Designing a nanobody against a cupin domain

An exposed protein surface that mixes strand edges, nonpolar side chains and charges poses a chemical problem: a binder must cover the greasy parts while replacing the water around any polar group it buries. The target here, a cupin type-2 domain-containing protein, offers such a surface. The structures are computer models, so read every effect on binding as a prediction rather than a measurement.

Target sequence: MDKANIFGNLAKDLTREQFEPIVSTDGVLVERITSKAHVTPAGQWYDQERSEWVMVMQGAAKLEFETGEMLLLKQGDYVNIDSHVKHRVAWTCEQAETIWLAVHY

Starting nanobody: QVQLVESGGGLVQAGGSLRLSCAASGSTDDFYAMGWYRQAPGKQRELVATIYYNGLTNYADSVKGRFTISRDNAKNTVYLQMNSLKPEDTAVYYCRHDLPELLGYRHYWGQGTQVTVSS

Predicted complex (target, then binder):
């Protein structure tokens, strides 16, 4: 087993959002996601088969749901997005990296 | 758009082996993950194996030790080596390419290749 740190060894090129799978089983995918100013265009939605529990480990982001609800997530905040709940990333911090821990189940 | 072409399916006797190939073409940006799924008659489609860009792999319990997923980065091709085949492995095998995007995924599917294992 190898210890790692969710803040360590971040991708240097953030032209596009970066994803790192950490654990993958039949029922669970654990990922680190690194964002900086990346957004989902307004009017576009994600609708996924798996539920997604996501936490902001560093930085900040806003999520928008099809209902019109907006959630600001700061360091330590988390949300569970049930399968097929439409969502998008409306904003991520422009000044620093936002590091997410995502669990798909 | 990504296009996926599976090959290597066919009829084989129990205990035999097959190697499936899935070639990706078209708009193939950075590779993240590709996987094999299968669907037997009257059953739901199930995951068989996944391989990620960093070498992480995952296998369904029913195929561990018998099947191996691998990738040839130079050819944008993923393989499924299927050994010690059983009649229960009979199914249409589908390749899927997974592209993550902003807390979501886009999935691209191949058309499938039939694998039939006779007793």
């Amino acid at each position: 087993m190898d210890k790692a740190n969710i803040f360590g060894n971040l991708a240097k090129d953030l032209t596009r959002e970066q994803f790192e799978p950490i654990v993958s089983t039949d029922g669970v995918l654990v990922e680190r996601i690194t964002s900086k100013a990346h957004v989902t265009p307004a009017g576009q939605w994600y609708d996924q088969e798996r539920s997604e529990w996501v936490m902001v480990m560093q930085g900040a982001a806003k999520l928008e749901f099809e209902t019109g609800e907006m959630l600001l997530l700061k360091q330590g905040d988390y949300v569970n997005i049930d399968s097929h709940v439409k969502h998008r990333v409306a904003w991520t911090c422009e000044q620093a990296e936002t590091i997410w821990l995502a669990v798909h189940y | 758009q990504v296009q996926l072409v599976e090959s290597g399916g066919g009829l084989v006797q129990a205990g035999g082996s097959l190697r499936l190939s899935c070639a990706a073409s078209g708009s193939t940006d950075d590779f993240y993950a590709m996987g094999w799924y299968r669907q037997a008659p009257g059953k739901q489609r199930e995951l068989v194996a996944t391989i990620y860009y960093n070498g992480l792999t995952n296998y369904a319990d029913s195929v561990k030790g018998r099947f191996t997923i691998s990738r040839d980065n130079a050819k944008n091709t993923v393989y499924l080596q299927m050994n010690s085949l059983k009649p229960e492995d009979t199914a249409v095998y589908y390749c899927r390419h997974d592209l993550p995007e902003l807390l979501g995924y886009r999935h691209y599917w191949g058309q499938g290749t039939q694998v039939t294992v006779s007793s």

Numbering is sequential along each chain and follows no antibody scheme. Every swap is in the binder, mainly in its three binding loops (CDR1 to CDR3). Each trial is compared with the baseline, the best design so far.

1. Problem: What does P100V + E101D + L102N do in CDR3? Solution: It is predicted to bind worse. Originally, Pro100 rests on target Phe19, Glu101's backbone hydrogen-bonds to target Tyr46, and Leu102 lies against target Glu17, His38, Val39, Thr40 and Tyr46. The variant has no reliable placement, so no single swap can be blamed.

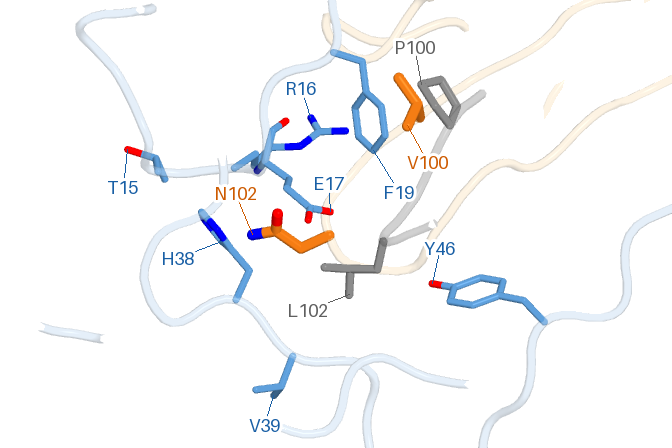
P100V and L102N overlaid on the baseline pose near target Glu17, Phe19 and Tyr46, with old side chains gray, new ones orange and target residues blue. Only one of the repeated predictions is pictured each time, with dashes for its possible hydrogen bonds; some don't hold up in repeat predictions, and the text doesn't count them.

2. Problem: How does N54L + L56W + G104N, spanning CDR2 and CDR3, fare? Solution: Predicted affinity is lower. Asn54 normally hydrogen-bonds to the backbone of target Pro21, and Leu56 covers target Pro21 and Val23. Leucine's side chain cannot make that bond, and tryptophan may crowd the strand, but the variant's position is too uncertain to tell.

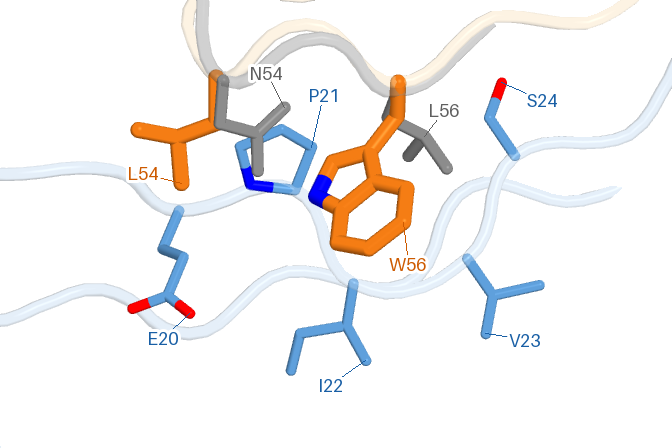
N54L and L56W overlaid on the baseline pose beside target Pro21 and Val23.

3. Problem: What follows from Y105R in CDR3? Solution: It is predicted to stabilize the complex and becomes the baseline. Tyr105 hydrogen-bonds to target Glu31, whereas Arg105 forms a salt bridge with it and leans on target Phe19. Pairing the charges apparently outweighs the loss of binder Glu101's bond to target Tyr46 and Leu102's contacts with target Val39 and Thr40.

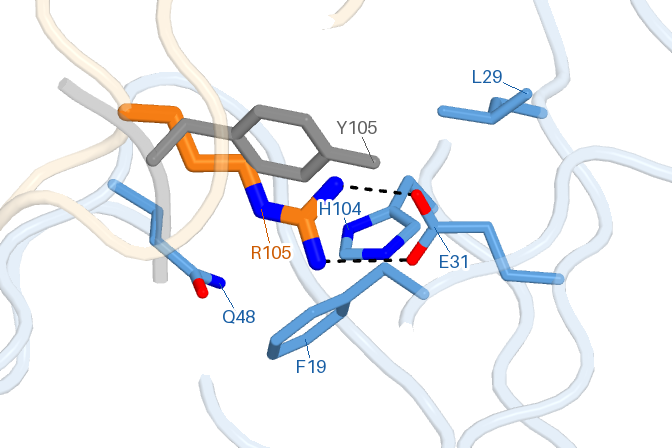
Y105R with target Phe19, Glu31, Gln48 and His104.

4. Problem: How does D30S + P100V, in CDR1 and CDR3, compare? Solution: It is superior by the score, and both swaps are kept. Neither old residue has a steady contact in the baseline. Val100 now sets its branched nonpolar side chain against target Phe19, Ser30 grazes target Arg16, and binder Asn58 gains bonds to the backbone of target Thr25 and Asp26. Covering the aromatic ring plausibly helps, though neither swap is tested alone.

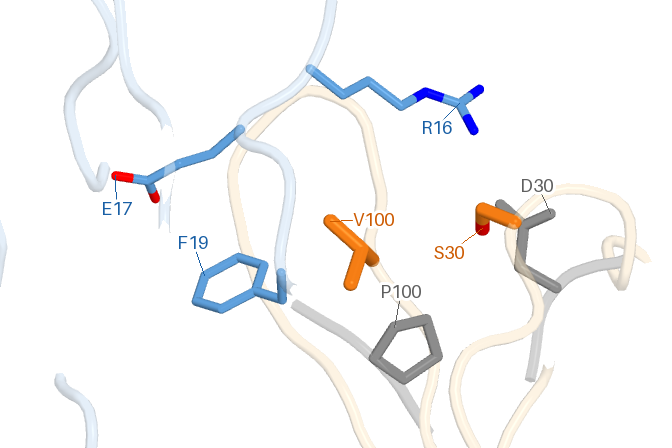
D30S and P100V near target Arg16, Glu17 and Phe19.

5. Problem: What does L102N do alone in CDR3? Solution: It is predicted to be neutral, and the baseline stays. Leu102 now only skims target Thr15 and Arg16. Asn102 sits closer against that arginine, but binder Asn58 loses its bond to target Asp26, so the small effects may cancel.

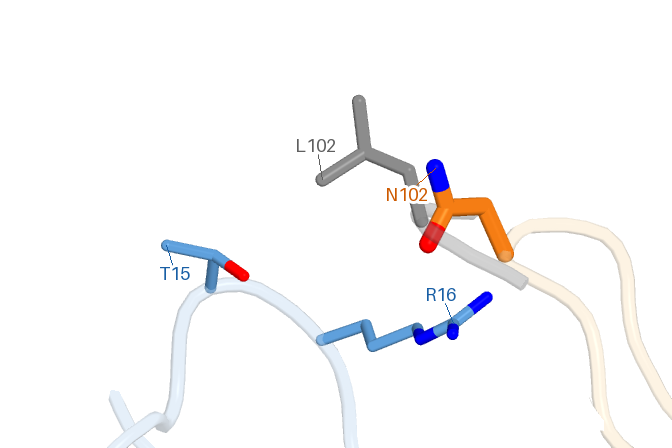
L102N beside target Thr15 and Arg16.

6. Problem: What comes of Y32L + Y59T + R106K, one swap per loop? Solution: The variant is inferior by the score. Tyr32 spans target Phe19 and Pro21 and hydrogen-bonds to target Glu31, while Leu32 retains only Phe19. Binder positions 59 and 106 remain peripheral, making the lost tyrosine the likeliest cause.

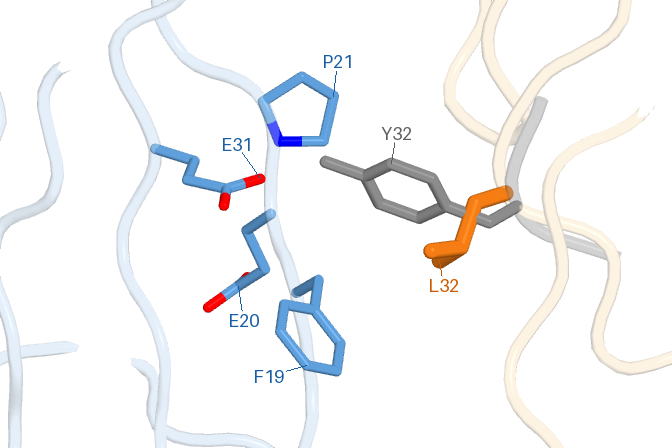
Y32L with target Phe19, Pro21 and Glu31.

7. Problem: How does the all-aromatic set Y32F + Y53F + Y59W fare in CDR1 and CDR2? Solution: It is predicted to be deleterious. Both phenylalanines keep their ring contacts, but position 32 loses its bond to target Glu31 and position 53 its bond to the backbone of target Phe19. Trp59 makes no lasting contact. The missing hydroxyls probably matter, though their shares cannot be separated.

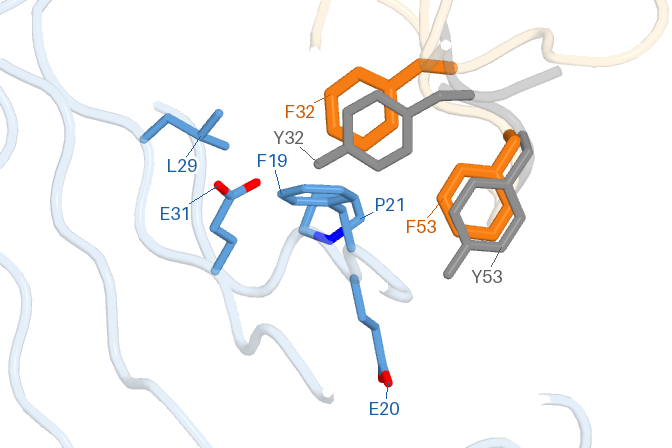
Y32F and Y53F with target Phe19, Pro21 and Glu31.

8. Problem: What is the effect of Y59K + E101D, in CDR2 and CDR3? Solution: Predicted affinity is about unchanged, and neither swap is kept. Before and after, position 59 just brushes target Asp26 and position 101 target Arg16. Opposite charges seem to offer little when they hardly meet.

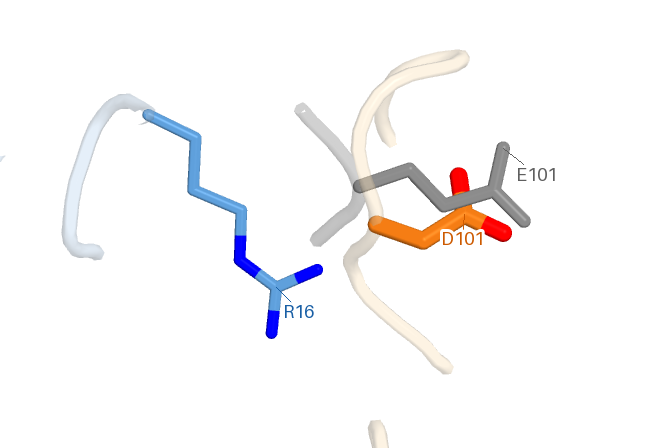
E101D near target Arg16.

9. Problem: What happens with Y53T in CDR2? Solution: It is predicted to bind worse. Tyr53 lies on target Pro21 and hydrogen-bonds to the backbone of target Phe19, and Thr53 does neither. Threonine has a hydroxyl too, but apparently lacks the reach and flat face needed here.

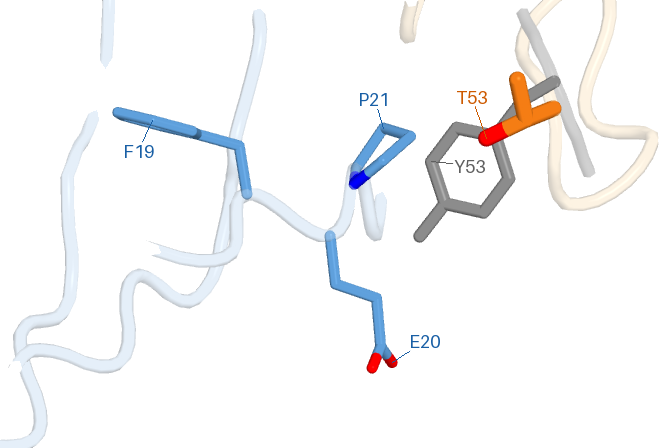
Y53T beside target Phe19, Glu20 and Pro21.

10. Problem: How does D29L + V100T + E101T, in CDR1 and CDR3, compare? Solution: Predicted affinity is far lower. The swaps remove two acids at the edge of target Arg16 and put a polar group where Val100 meets target Phe19. Either could hurt, but the model finds no dependable arrangement to examine.

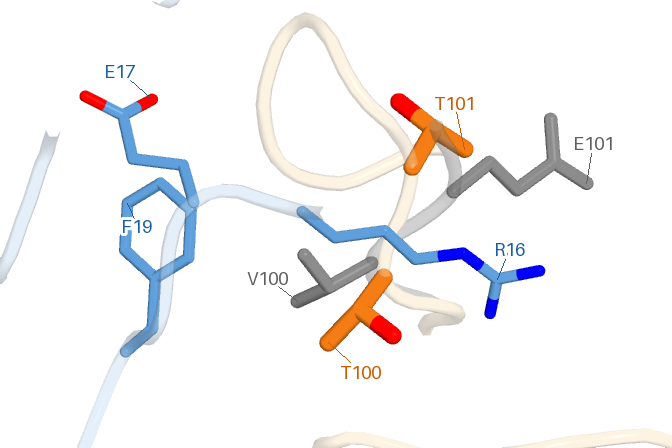
V100T and E101T overlaid on the baseline pose near target Arg16 and Phe19.

11. Problem: What does T57I + D98E + L102N do across CDR2 and CDR3? Solution: It is predicted to be neutral and is not adopted. Ile57 and Glu98 have no steady partners, and Asn102 only grazes target Arg16. Binder Leu47 gains contact with target Asp26 while Asn58 loses its bonds to the target backbone, with no evident net effect.

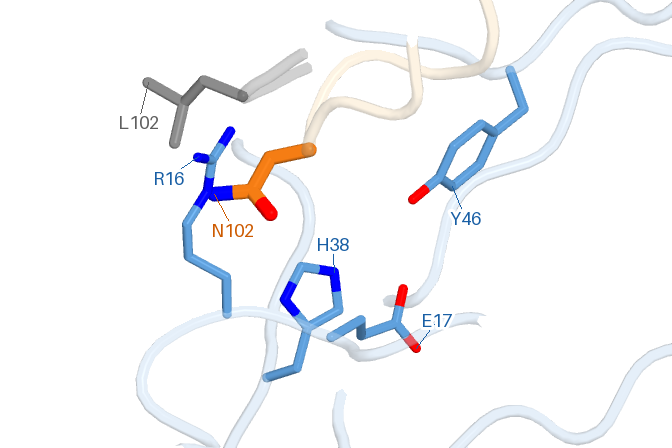
L102N near target Arg16, Glu17, His38 and Tyr46, with the baseline overlaid on the variant's pose.

12. Problem: What results from Y32L + Y59R + R105F, one swap per loop? Solution: It is predicted to destabilize the complex greatly, and no credible pose emerges. Tyr32 and Arg105 both bond to target Glu31, which neither leucine nor phenylalanine can do. Leaving that carboxylate without partners is a likely cause.

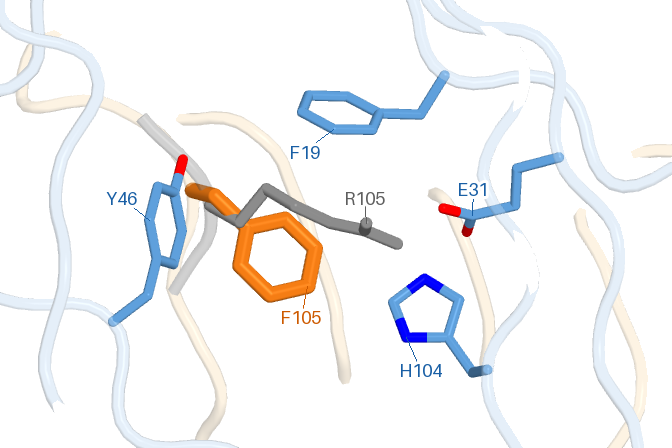
R105F overlaid on the baseline pose with target Phe19, Glu31, Tyr46 and His104.

13. Problem: How does E101D + L102N + H107Y fare in CDR3? Solution: It is predicted to be beneficial and becomes the baseline. Positions 101 and 102 leave the fringe of target Arg16: Asp101's backbone bonds to target Tyr46, and Asn102 bonds to the backbone of target Val39. Binder Arg105 adds hydrogen bonds to target Gln48 and His104, while Tyr107 makes no steady contact. E101D and L102N appear in earlier neutral trials, so the gain may depend on the combination reseating the loop.

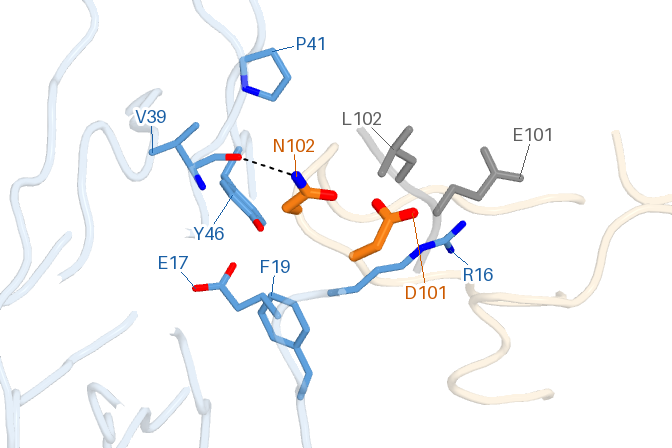
E101D and L102N near target Arg16, Val39 and Tyr46, with the baseline overlaid on the variant's pose.

14. Problem: What follows from Y32G + Y52M + N58Q in CDR1 and CDR2? Solution: The variant is far inferior by the score and cannot be placed with confidence. Besides removing Tyr32, it replaces Tyr52, which covers target Pro21, Ser24 and Leu29 and bonds to that serine. It also lengthens Asn58, which lies against target Ser24 and Thr25. Losing two rings and their hydroxyls probably dominates.

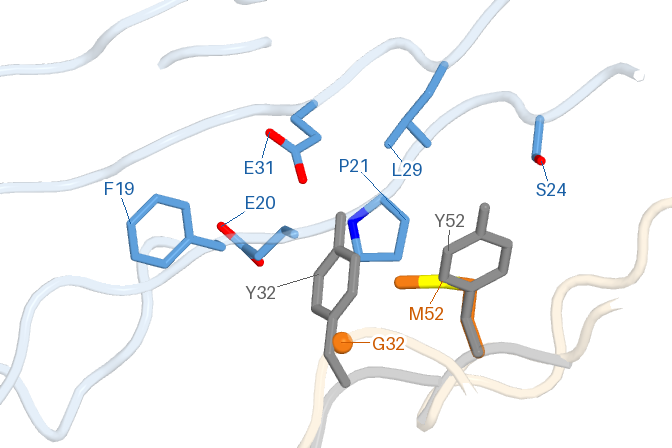
Y32G and Y52M overlaid on the baseline pose with target Phe19, Pro21, Ser24 and Glu31.

15. Problem: What does R106Y do in CDR3? Solution: Predicted affinity is lower. Neither side chain holds a steady target contact, yet binder Asp101 loses its backbone bond to target Tyr46. The effect may be indirect, through loop shape.

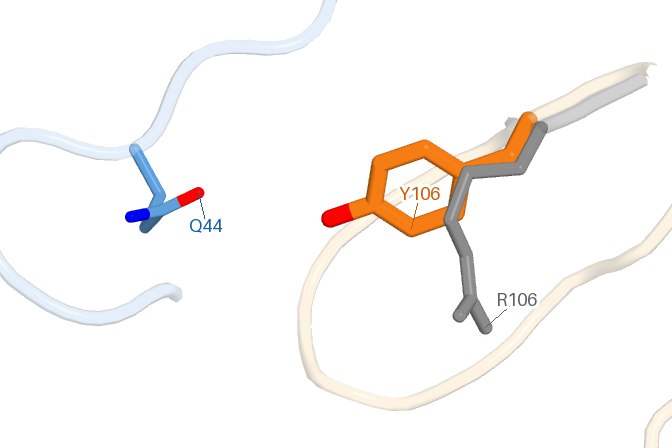
R106Y near target Gln44.

16. Problem: How does Y53N + T57I + N102G, in CDR2 and CDR3, compare? Solution: It is predicted to be deleterious. Asn53 only skims target Phe19 and Pro21, echoing threonine's apparent lack of reach, and Gly102 gives up the bond to target Val39. Position 57 stays clear of the target, so the other two swaps are the likelier causes.

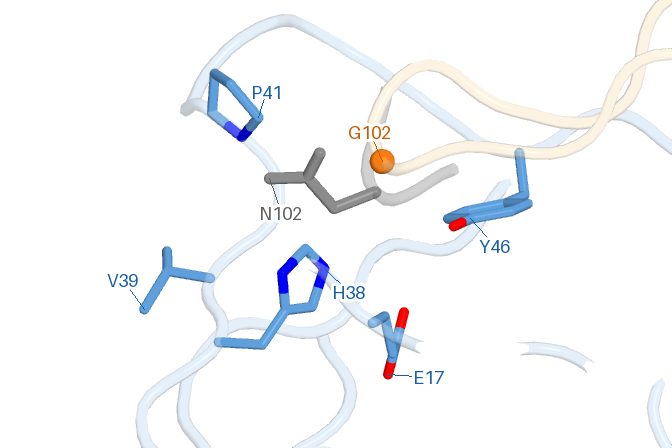
N102G near target His38, Val39, Pro41 and Tyr46.

17. Problem: What comes of D29N + S30K + G104Y, in CDR1 and CDR3? Solution: It is predicted to bind far worse. Ser30 hydrogen-bonds to target Arg16 in this baseline, and lysine would bring a like charge there. Tyrosine may also overfill the space of binder Gly104 beside target Tyr46. With no trustworthy pose, both ideas remain inferences.

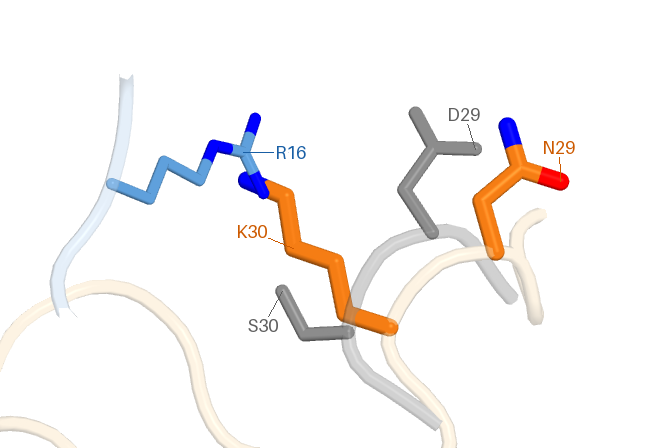
D29N and S30K overlaid on the baseline pose near target Arg16.

18. Problem: What happens with R105N in CDR3? Solution: Predicted affinity is far lower, and the binder has no well-defined position. Arg105 pairs with target Glu31, bonds to target Gln48 and His104, and rests against target Tyr46. Short, uncharged asparagine presumably cannot sustain this network.

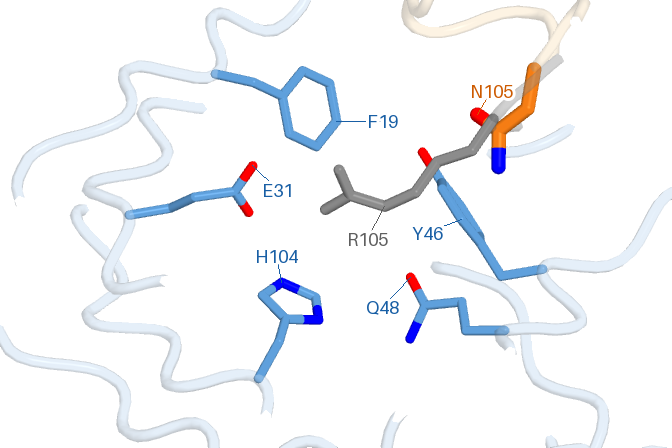
R105N overlaid on the baseline pose with target Glu31, Tyr46, Gln48 and His104.

19. Problem: How does S30N + T57I + L99Q, one swap per loop, fare? Solution: It is predicted to bind better, and all three swaps are kept. Asn30 preserves serine's bond to target Arg16, and binder Asn102 gains a backbone bond to target Thr40. Ile57 and Gln99 make no steady contacts, so the interface explains little of the gain.

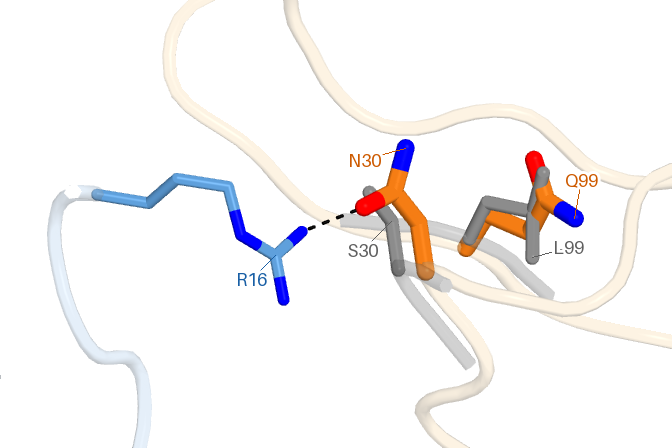
S30N and L99Q with target Arg16.

The best design overall comes from trial 19 and carries D30N + T57I + L99Q + P100V + E101D + L102N + Y105R + H107Y. It is predicted to bind far better than the start, with a confidently modelled interface.

Final nanobody: QVQLVESGGGLVQAGGSLRLSCAASGSTDNFYAMGWYRQAPGKQRELVATIYYNGLINYADSVKGRFTISRDNAKNTVYLQMNSLKPEDTAVYYCRHDQVDNLGRRYYWGQGTQVTVSS

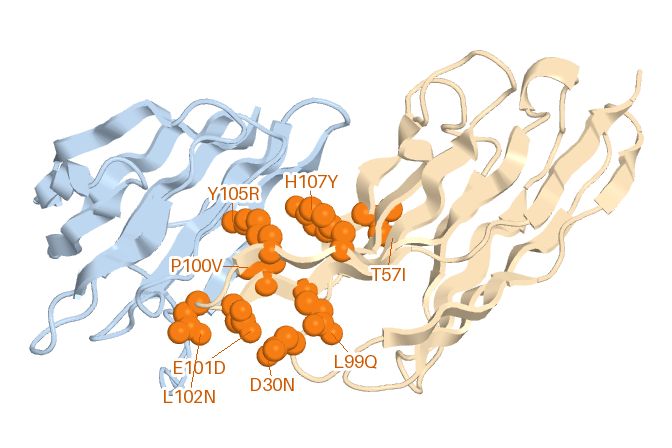
The whole final complex, with the target pale blue, the binder pale orange and side chains that differ from the start as orange spheres.

The predictions favor a long, positive side chain at binder position 105, where arginine pairs with target Glu31 and reaches target Gln48 and His104. They also favor tyrosines at binder positions 32, 52 and 53, whose rings gather around target Pro21 while their hydroxyls bond to target Glu31, Ser24 and the Phe19 backbone. Single swaps support Arg105 and Tyr53, whereas the other two rest on combined changes.

Around this core, the favored binder has nonpolar Val100 on target Phe19, and Asn54, Leu56 and Asn58 along the target strand from Pro21 to Thr25. Small polar residues complete the rim: binder Asn30 at target Arg16, Asp101 at target Tyr46, and Asn102 at target Val39 and Thr40.

The predictions disfavor stripping Glu31 of its partners, shrinking those tyrosines or removing their hydroxyls, and, less certainly, placing positive charge beside target Arg16 or bulk at binder Gly104. Even a residue without steady contact, such as binder Arg106, can matter, so each swap is best judged within its loop.